Nanobody mutations at the surface of a tail assembly chaperone

An arginine at the end of the target's last helix marked this site, offering both a positive charge and a long side chain to lean against. The target was a tail assembly chaperone from an unclassified Mesorhizobium, and the binder was a nanobody. Nothing was measured in a laboratory: structures and outcomes alike were computed.

Target: MKFVLTKEYRYWWPVKIERPDPVNPGKWQVQSYMHEFVGVSEDEAKALNKEIEALSTAEEKRAHEHDLLIKASRNWRDVIDDDKNAVEFTEELLRQALQDTWYRVGLYNAYASSLASPAARKGN

Starting nanobody: QVQLVESGGGLVQAGGSLRLSCAASERIFNLVAMGWFRQAPGKEREFVAAINLVDGSTDYADSVKGRFTISRDNNKNTISLQMNSLKPEDTAVYYCAALTWKIEDGLIENEWHWGQGTQVTVSS

Here is the predicted structure of the unmutated complex.
Amino acid sequence: MKFVLTKEYRYWWPVKIERPDPVNPGKWQVQSYMHEFVGVSEDEAKALNKEIEALSTAEEKRAHEHDLLIKASRNWRDVIDDDKNAVEFTEELLRQALQDTWYRVGLYNAYASSLASPAARKGN
Amino acid sequence: QVQLVESGGGLVQAGGSLRLSCAASERIFNLVAMGWFRQAPGKEREFVAAINLVDGSTDYADSVKGRFTISRDNNKNTISLQMNSLKPEDTAVYYCAALTWKIEDGLIENEWHWGQGTQVTVSS
């Protein structure tokens, strides 16, 4: 198909969250869901990085250090609460989830994976 | 620095089998994919197999489909390559490779890491 130049490119991508298995010591369990990303241009990512670096305190910088993921995110599905009800995506809930190291690593891995084309994964 | 250690290479008769293993020196949290490449004398390094560590999907070079199987140890950053029905043309140095990500200047960039290689020789 032909290349389509668009200002906002959205796509769904799997996220795998690896956590220690509470039943089997020393082993990992997996949780997963689908995340909707949007393309972020180099100019946008660099501008965001400059804004974060310009913040006045280390505390403020830490509060925003994952804003690239926030900017790259639009939605999710297959996310549930303790009662197994679907949890609708909000930026606030994503910021809260990013405080969990296992979730944060999983989301970064998913995002990086979505940027690594099949050809790049073949050494091209 | 990530270090990759291959094992399982050797000499085998045509039609035989070998199992290669690759382990990272430490657990890698920023890991997108792992795979195998090979280089025969006088030829360029070529893709053999890869596994996407986010969604578990696998990919194979046409020359090895149906004979080789890549797998991951669910509890470690360790992959294996089961090589069955080996042919003399499979003779090569086999390299483990890992695709990681890093943040540079606010951008996510993917980076390949390579093992030292293990010799596989298939005699007729």
């Amino acid at each position: 198909m032909k290349f389509v130049l668009t200002k906002e490119y959205r796509y769904w991508w799997p996220v795998k969250i690896e956590r220690p298995d509470p039943v089997n010591p020393g082993k990992w369990q997996v949780q997963s869901y689908m995340h909707e990303f949007v393309g972020v241009s180099e100019d946008e990512a660099k501008a965001l990085n400059k804004e974060i670096e310009a913040l006045s305190t280390a505390e403020e910088k830490r509060a925003h250090e994952h804003d690239l993921l926030i900017k790259a995110s639009r939605n999710w599905r297959d996310v549930i609460d303790d009662d197994k009800n679907a949890v609708e995506f909000t930026e606030e809930l994503l910021r809260q989830a990013l405080q969990d190291t296992w979730y944060r690593v999983g989301l970064y891995n998913a995002y990086a994976s979505s940027l690594a084309s099949p050809a790049a994964r073949k050494g091209n | 620095q990530v270090q990759l250690v291959e094992s399982g290479g050797g000499l085998v008769q045509a039609g035989g089998s070998l199992r290669l293993s690759c382990a990272a020196s430490e657990r890698i949290f920023n890991l997108v994919a792992m795979g195998w490449f090979r280089q025969a004398p006088g030829k360029e390094r070529e893709f053999v197999a890869a596994i996407n560590l986010v969604d578990g999907s696998t990919d194979y070079a046409d020359s090895v489909k149906g004979r080789f199987t890549i797998s991951r140890d669910n509890n470690k950053n360790t992959i294996s390559l089961q090589m069955n029905s080996l042919k003399p043309e499979d003779t090569a140095v086999y390299y483990c490779a890992a695709l990681t990500w890093k943040i540079e200047d606010g951008l996510i960039e993917n980076e390949w890491h390579w093992g030292q290689g293990t010799q596989v020789t298939v005699s007729s």

Numbering runs sequentially along each chain, without an antibody scheme, and mutations always belong to the binder. Initially, that arginine, target Arg121, lay against binder Leu99. Of the three binding loops, CDR1 and CDR2 reached both strand and helix residues, while CDR3 lay mainly along helices. The starting nanobody was the first incumbent, meaning the best design so far.

1. Per the prediction, Ile103Leu/Leu107Ile/Asn110Phe appeared to boost binding. In CDR3, Phe110 rested on target Ala112, Leu115 and Ala116, a nonpolar patch that asparagine had only grazed. Binder Ile107 kept the contacts with target Glu42 and Lys46, while Leu103 eased away from target Tyr108. Covering the patch plausibly helped, although no mutation was isolated. All three were carried forward.

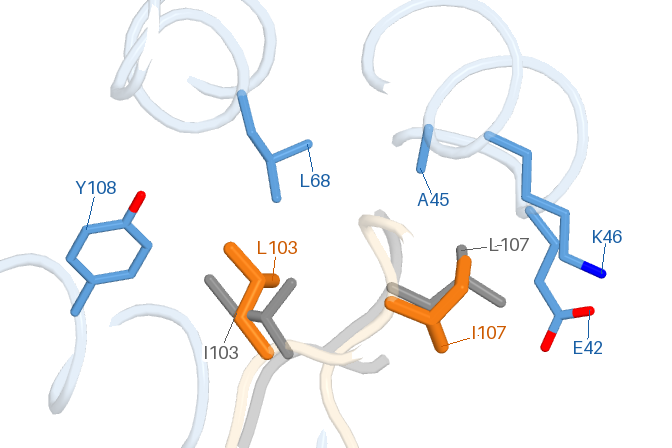
Leu107Ile/Ile103Leu near target Glu42, Lys46, Leu68 and Tyr108, with old side chains gray, new ones orange and target residues blue. Throughout, dashed lines are the polar contacts of just the one model drawn; a bond that most other predictions lack is treated as absent in the text.

2. Ala33Ser/Gly106Tyr/Trp112Tyr, applied to the incumbent, yielded a binder predicted to be looser. Ser33 still touched target Arg121, and Tyr106 reached target Leu48, Asn49 and Ile52. Tyr112 exchanged packing against target Arg121 for hydrogen bonds to the nearby backbone, and binder Val54 left target Pro14. These mixed changes offered no clear explanation, and the incumbent stayed.

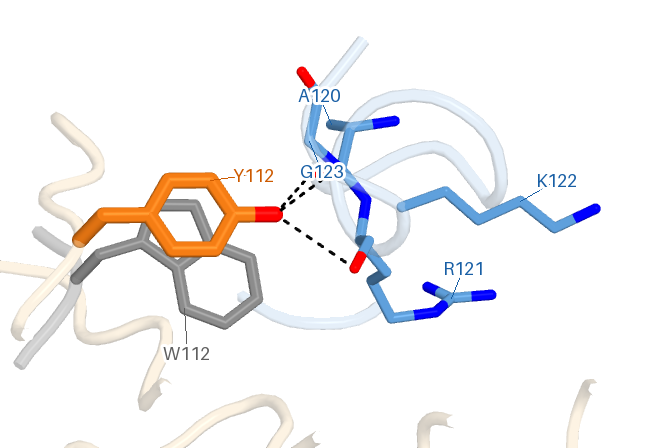
Trp112Tyr beside target Ala120, Arg121, Lys122 and Gly123.

3. The computed guess was that Glu104Tyr/Asp105Glu/Ile107Leu left binding about unchanged. Within CDR3, position 104 had no stable partner before or after, either acid at 105 only brushed target Lys46 and Asn49, and Leu107 preserved isoleucine's contacts. The incumbent was retained.

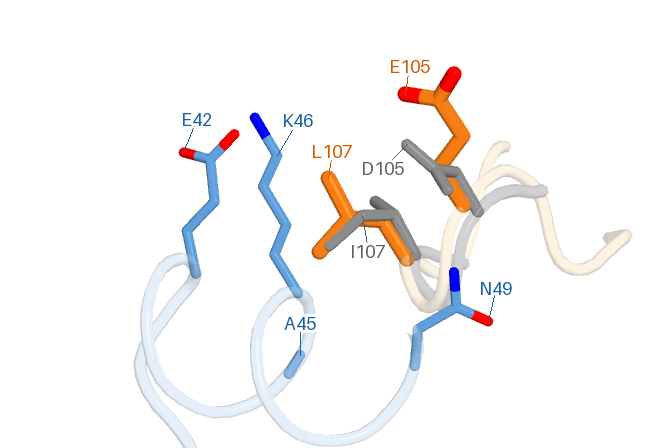
Ile107Leu/Asp105Glu near target Glu42, Ala45, Lys46 and Asn49.

4. Val32Asn/Phe110Tyr/Trp112Thr was evaluated for binding, and the prediction was strongly unfavorable. Asn32 in CDR1 and Tyr110 both formed hydrogen bonds to the target's helical backbone, but Tyr110 lost target Leu115. Thr112 left target Arg121 and Gly123 for Asn124. Polar groups must shed water to enter an interface, and the new bonds may not have repaid that cost. Nothing was kept.

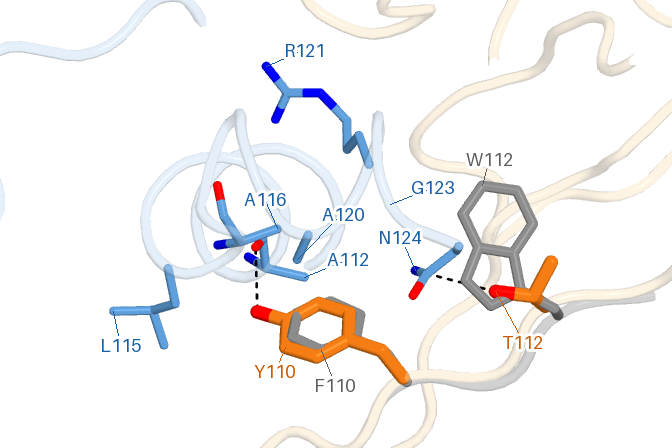
Phe110Tyr/Trp112Thr with target Ala112, Leu115, Ala116, Arg121 and Asn124.

5. Carrying Asp55Val/Glu104Tyr, the binder was expected to attach more firmly. In CDR2, aspartate had skimmed target Pro14, whereas valine settled against both Trp13 and Pro14, whose rings suit a nonpolar neighbor. Tyr104 again found no lasting partner. The contacts suggested a role for Val55, though it was never tried alone. Both mutations entered the incumbent.

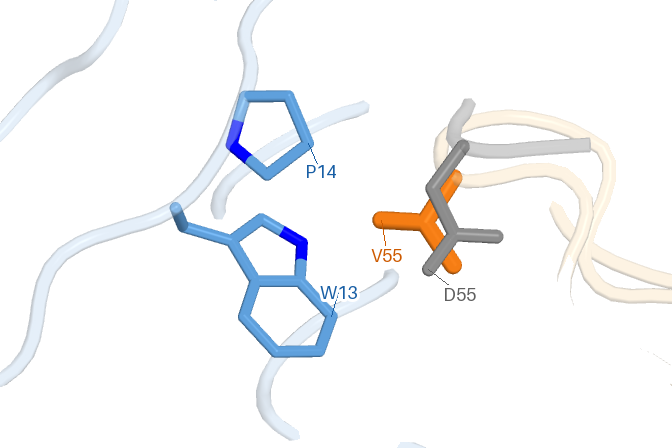
Asp55Val beside target Trp13 and Pro14.

6. Asn30Asp/Trp101Tyr left the nanobody a weaker binder in the prediction. Position 30 remained marginal. Tyr101 kept tryptophan's partners, target Tyr108, Asn109 and Ala112, and added a bond to the Asn109 backbone. However, binder Val32 lost target Asn109, and binder Trp112 lost its bond to target Ala120. The larger ring may have seated the binder better. The incumbent stood.

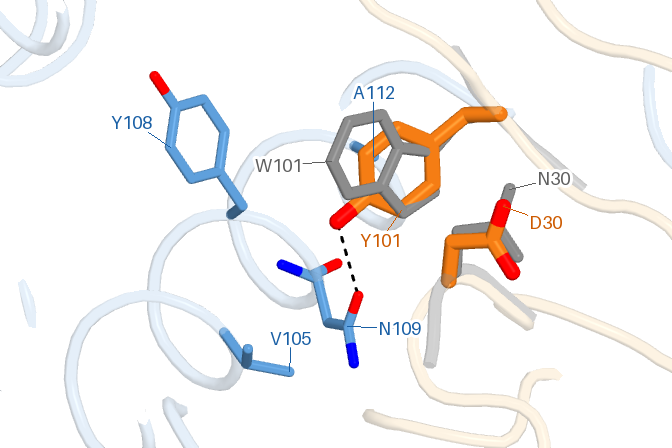
Trp101Tyr/Asn30Asp near target Val105, Tyr108, Asn109 and Ala112.

7. As modelled, Phe29Gly/Leu99Met/Asp105Gly appeared to compromise binding. Gly29 gave up CDR1 packing against target Val105 and a backbone bond to Asn109, while Gly105 lost the hydrogen bond that aspartate had by then formed with target Asn49. Met99 shifted from target Arg121 to Ala116, Ala119 and Ala120. The glycines may also have made their loops too flexible. The candidate was dropped.

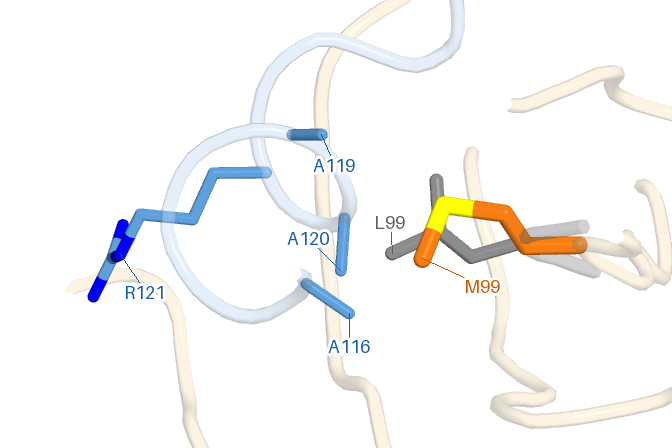
Leu99Met among target Ala116, Ala119, Ala120 and Arg121.

8. Gly106Tyr/Ile107Tyr, applied to the incumbent, yielded a far looser predicted binder. Tyr106 lay against target Ala45, Lys46 and Asn49, but Tyr107 lost isoleucine's hold on target Glu42 and Lys46, and binder Asp105 lost its bond to target Asn49. Adjacent bulky rings perhaps did not fit this stretch of CDR3. Neither was kept.

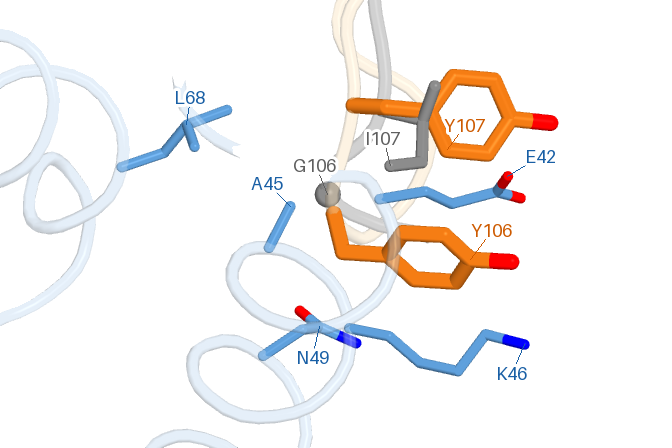
Gly106Tyr/Ile107Tyr with target Glu42, Ala45, Lys46, Asn49 and Leu68.

9. The computed guess was that Asn52Glu/Val54Tyr weakened binding. Glu52 drew closer to target Arg121, and Tyr54 reached target Val15 while leaving Pro14. Meanwhile binder Val55 lost target Trp13, and binder Val32 lost target Asn109 and Ser113. The larger CDR2 side chains may have displaced their neighbors. The incumbent remained.

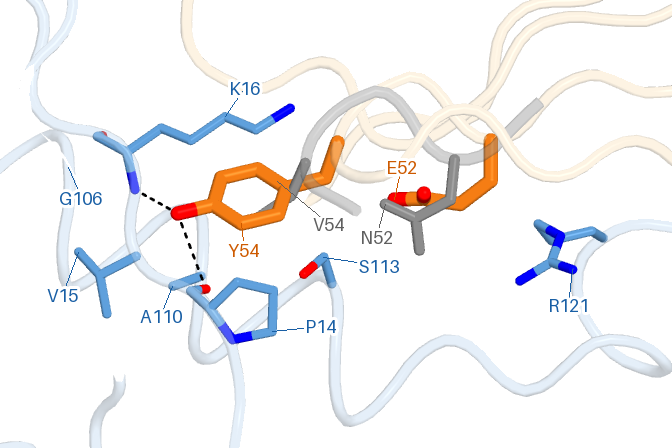
Val54Tyr/Asn52Glu near target Pro14, Val15, Lys16, Ser113 and Arg121.

10. Leu99Glu/Trp101Phe was assessed for binding, and the computed call was unfavorable. Glu99 replaced leucine's packing against target Arg121 with a salt bridge. Phe101 still met the helix but, lacking tryptophan's ring nitrogen, made no hydrogen bond to target Asn109. The new charge pair apparently did not offset what was lost, and the candidate was set aside.

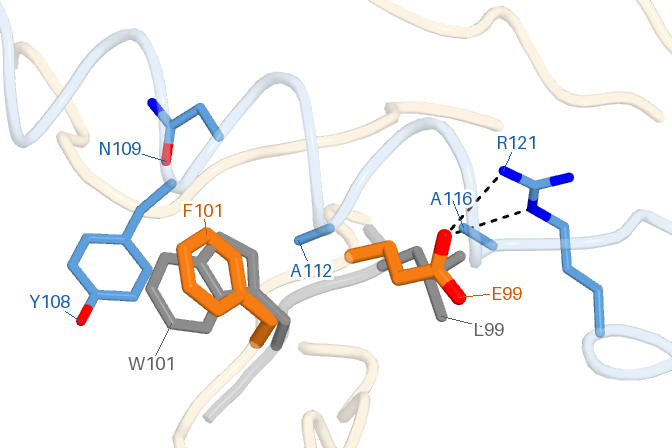
Trp101Phe/Leu99Glu with target Tyr108, Asn109, Ala112 and Arg121.

11. With Asp105Gln/Phe110Met, the binder was expected to attach less firmly. Gln105 bonded to target Glu53 in place of Asn49. Met110 retained target Ala112 but released Leu115 and Ala116, suggesting that a flexible chain covered this patch less well than a ring. The incumbent was unchanged.

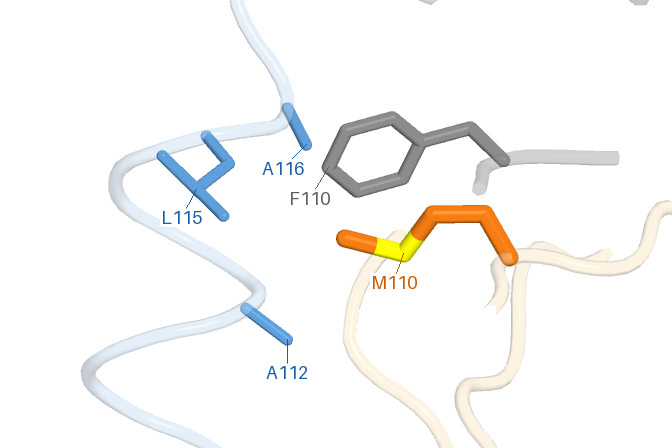
Phe110Met beside target Ala112, Leu115 and Ala116.

12. Asp105Tyr/Trp112Thr left the nanobody a stronger predicted binder. Tyr105 bonded to target Asn49 through the backbone and lay against Ile52, Glu53 and Lys61, where even the charged residues offer a ring some hydrocarbon surface. Thr112 touched target Gly123, surrendering tryptophan's contacts with Ala120 and Arg121. It had also appeared in candidate 4, so a poor combination need not condemn each member. Both mutations were carried forward.

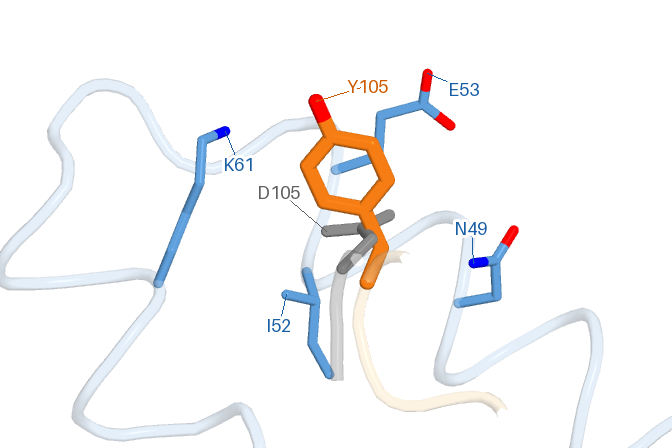
Asp105Tyr near target Asn49, Ile52, Glu53 and Lys61, with the old binder laid onto the new pose.

13. Per the prediction, Arg27Ser/Leu99Gly appeared to compromise binding severely. Arg27 had formed a salt bridge with target Glu18 and leaned on Trp28, while Leu99 had covered target Ala116, Ala119 and Ala120. The mutant could not be placed reliably, so its contacts were unknown, and either truncation might have mattered. The incumbent stayed.

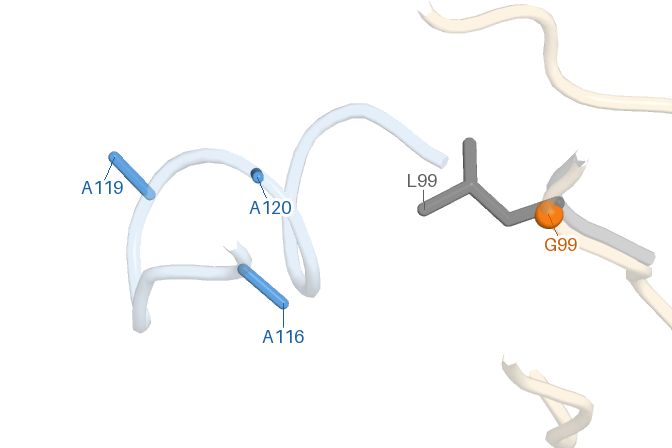
Leu99Gly with target Ala116, Ala119 and Ala120.

14. Applying Trp101Tyr/Tyr105Glu yielded a binder modelled as much looser. Tyr101 made the same contacts as in candidate 6. Glu105 lost the ring's packing and the backbone bond, merely grazing target Lys46 and Asn49. That loss plausibly added to any cost of replacing the tryptophan. Neither mutation was adopted.

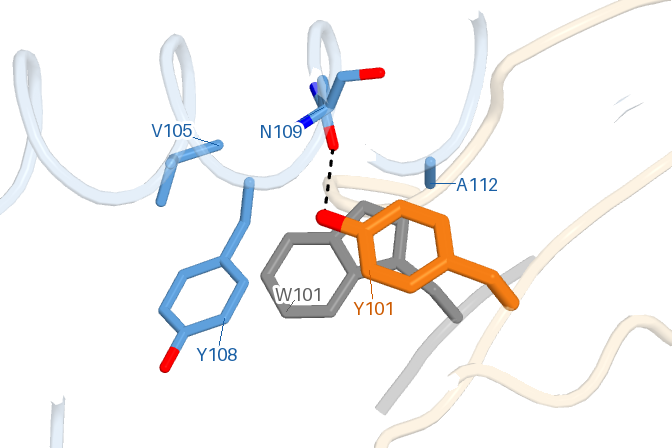
Trp101Tyr beside target Val105, Tyr108, Asn109 and Ala112.

15. The computed guess was that Arg27Val/Tyr105His greatly weakened binding. Short, uncharged Val27 held neither Glu18 nor Trp28 of the target. His105 touched target Asn49 and bonded to Glu53, but no longer covered Ile52 or Lys61. Both mutations removed contacts, so their shares could not be separated. The incumbent held.

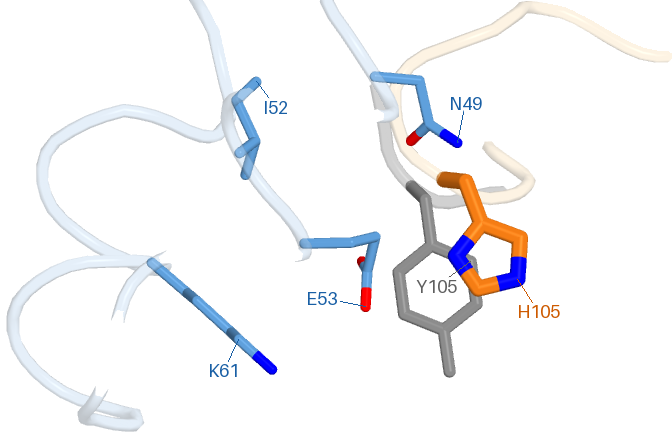
Tyr105His near target Asn49, Ile52, Glu53 and Lys61.

16. Asp59Gly/Tyr105Pro was evaluated for binding, and the predicted effect was strongly unfavorable. Gly59 removed a CDR2 salt bridge to target Arg121. Pro105 preserved the backbone bond to target Asn49 and contact with Ile52, but lost Glu53 and Lys61. The missing charge pair and reduced packing may both have contributed. The candidate was discarded.

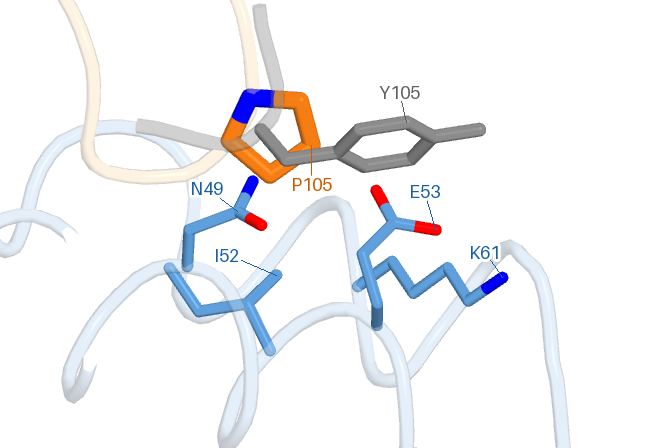
Tyr105Pro near target Asn49, Ile52, Glu53 and Lys61.

The best design was candidate 12, carrying Asp55Val/Ile103Leu/Glu104Tyr/Asp105Tyr/Leu107Ile/Asn110Phe/Trp112Thr. It was predicted to bind far better than the start, with a confidently modelled interface.

Final nanobody: QVQLVESGGGLVQAGGSLRLSCAASERIFNLVAMGWFRQAPGKEREFVAAINLVVGSTDYADSVKGRFTISRDNNKNTISLQMNSLKPEDTAVYYCAALTWKLYYGIIEFETHWGQGTQVTVSS

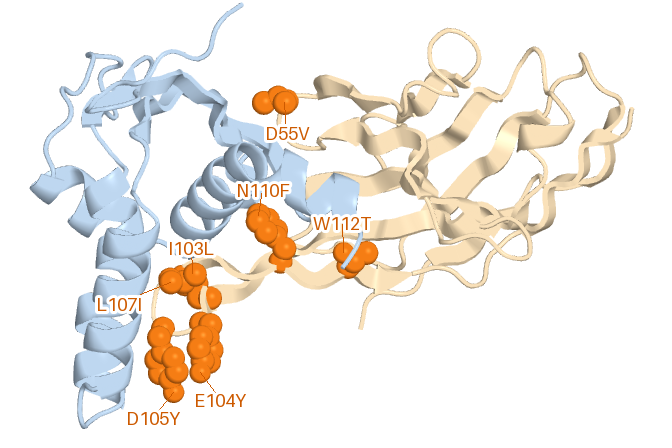
The whole final complex, with the target pale blue, the binder pale orange and side chains that differ from the start as orange spheres.

The predictions favored nonpolar coverage of the target's last helix: binder Trp101 and Ile108 around target Tyr108 and Ala112, binder Phe110 over target Leu115 and Ala116, and binder Leu99 beside target Ala119 and Ala120. Beyond that helix, they favored designs with tyrosine at binder position 105, facing target Ile52, Glu53 and Lys61, and a small hydrophobic residue at 55, facing target Trp13 and Pro14. The best design also held two charge pairs, binder Arg27 with target Glu18 and binder Asp59 with target Arg121.

The predictions disfavored designs that cut contacting side chains down to glycine, shrank Trp101, replaced Phe110 or Tyr105, or put tyrosine at binder positions 54, 106 or 107. Extra hydrogen bonds or salt bridges did not guarantee a predicted gain. Because every candidate combined mutations, these preferences for single positions remain inferences.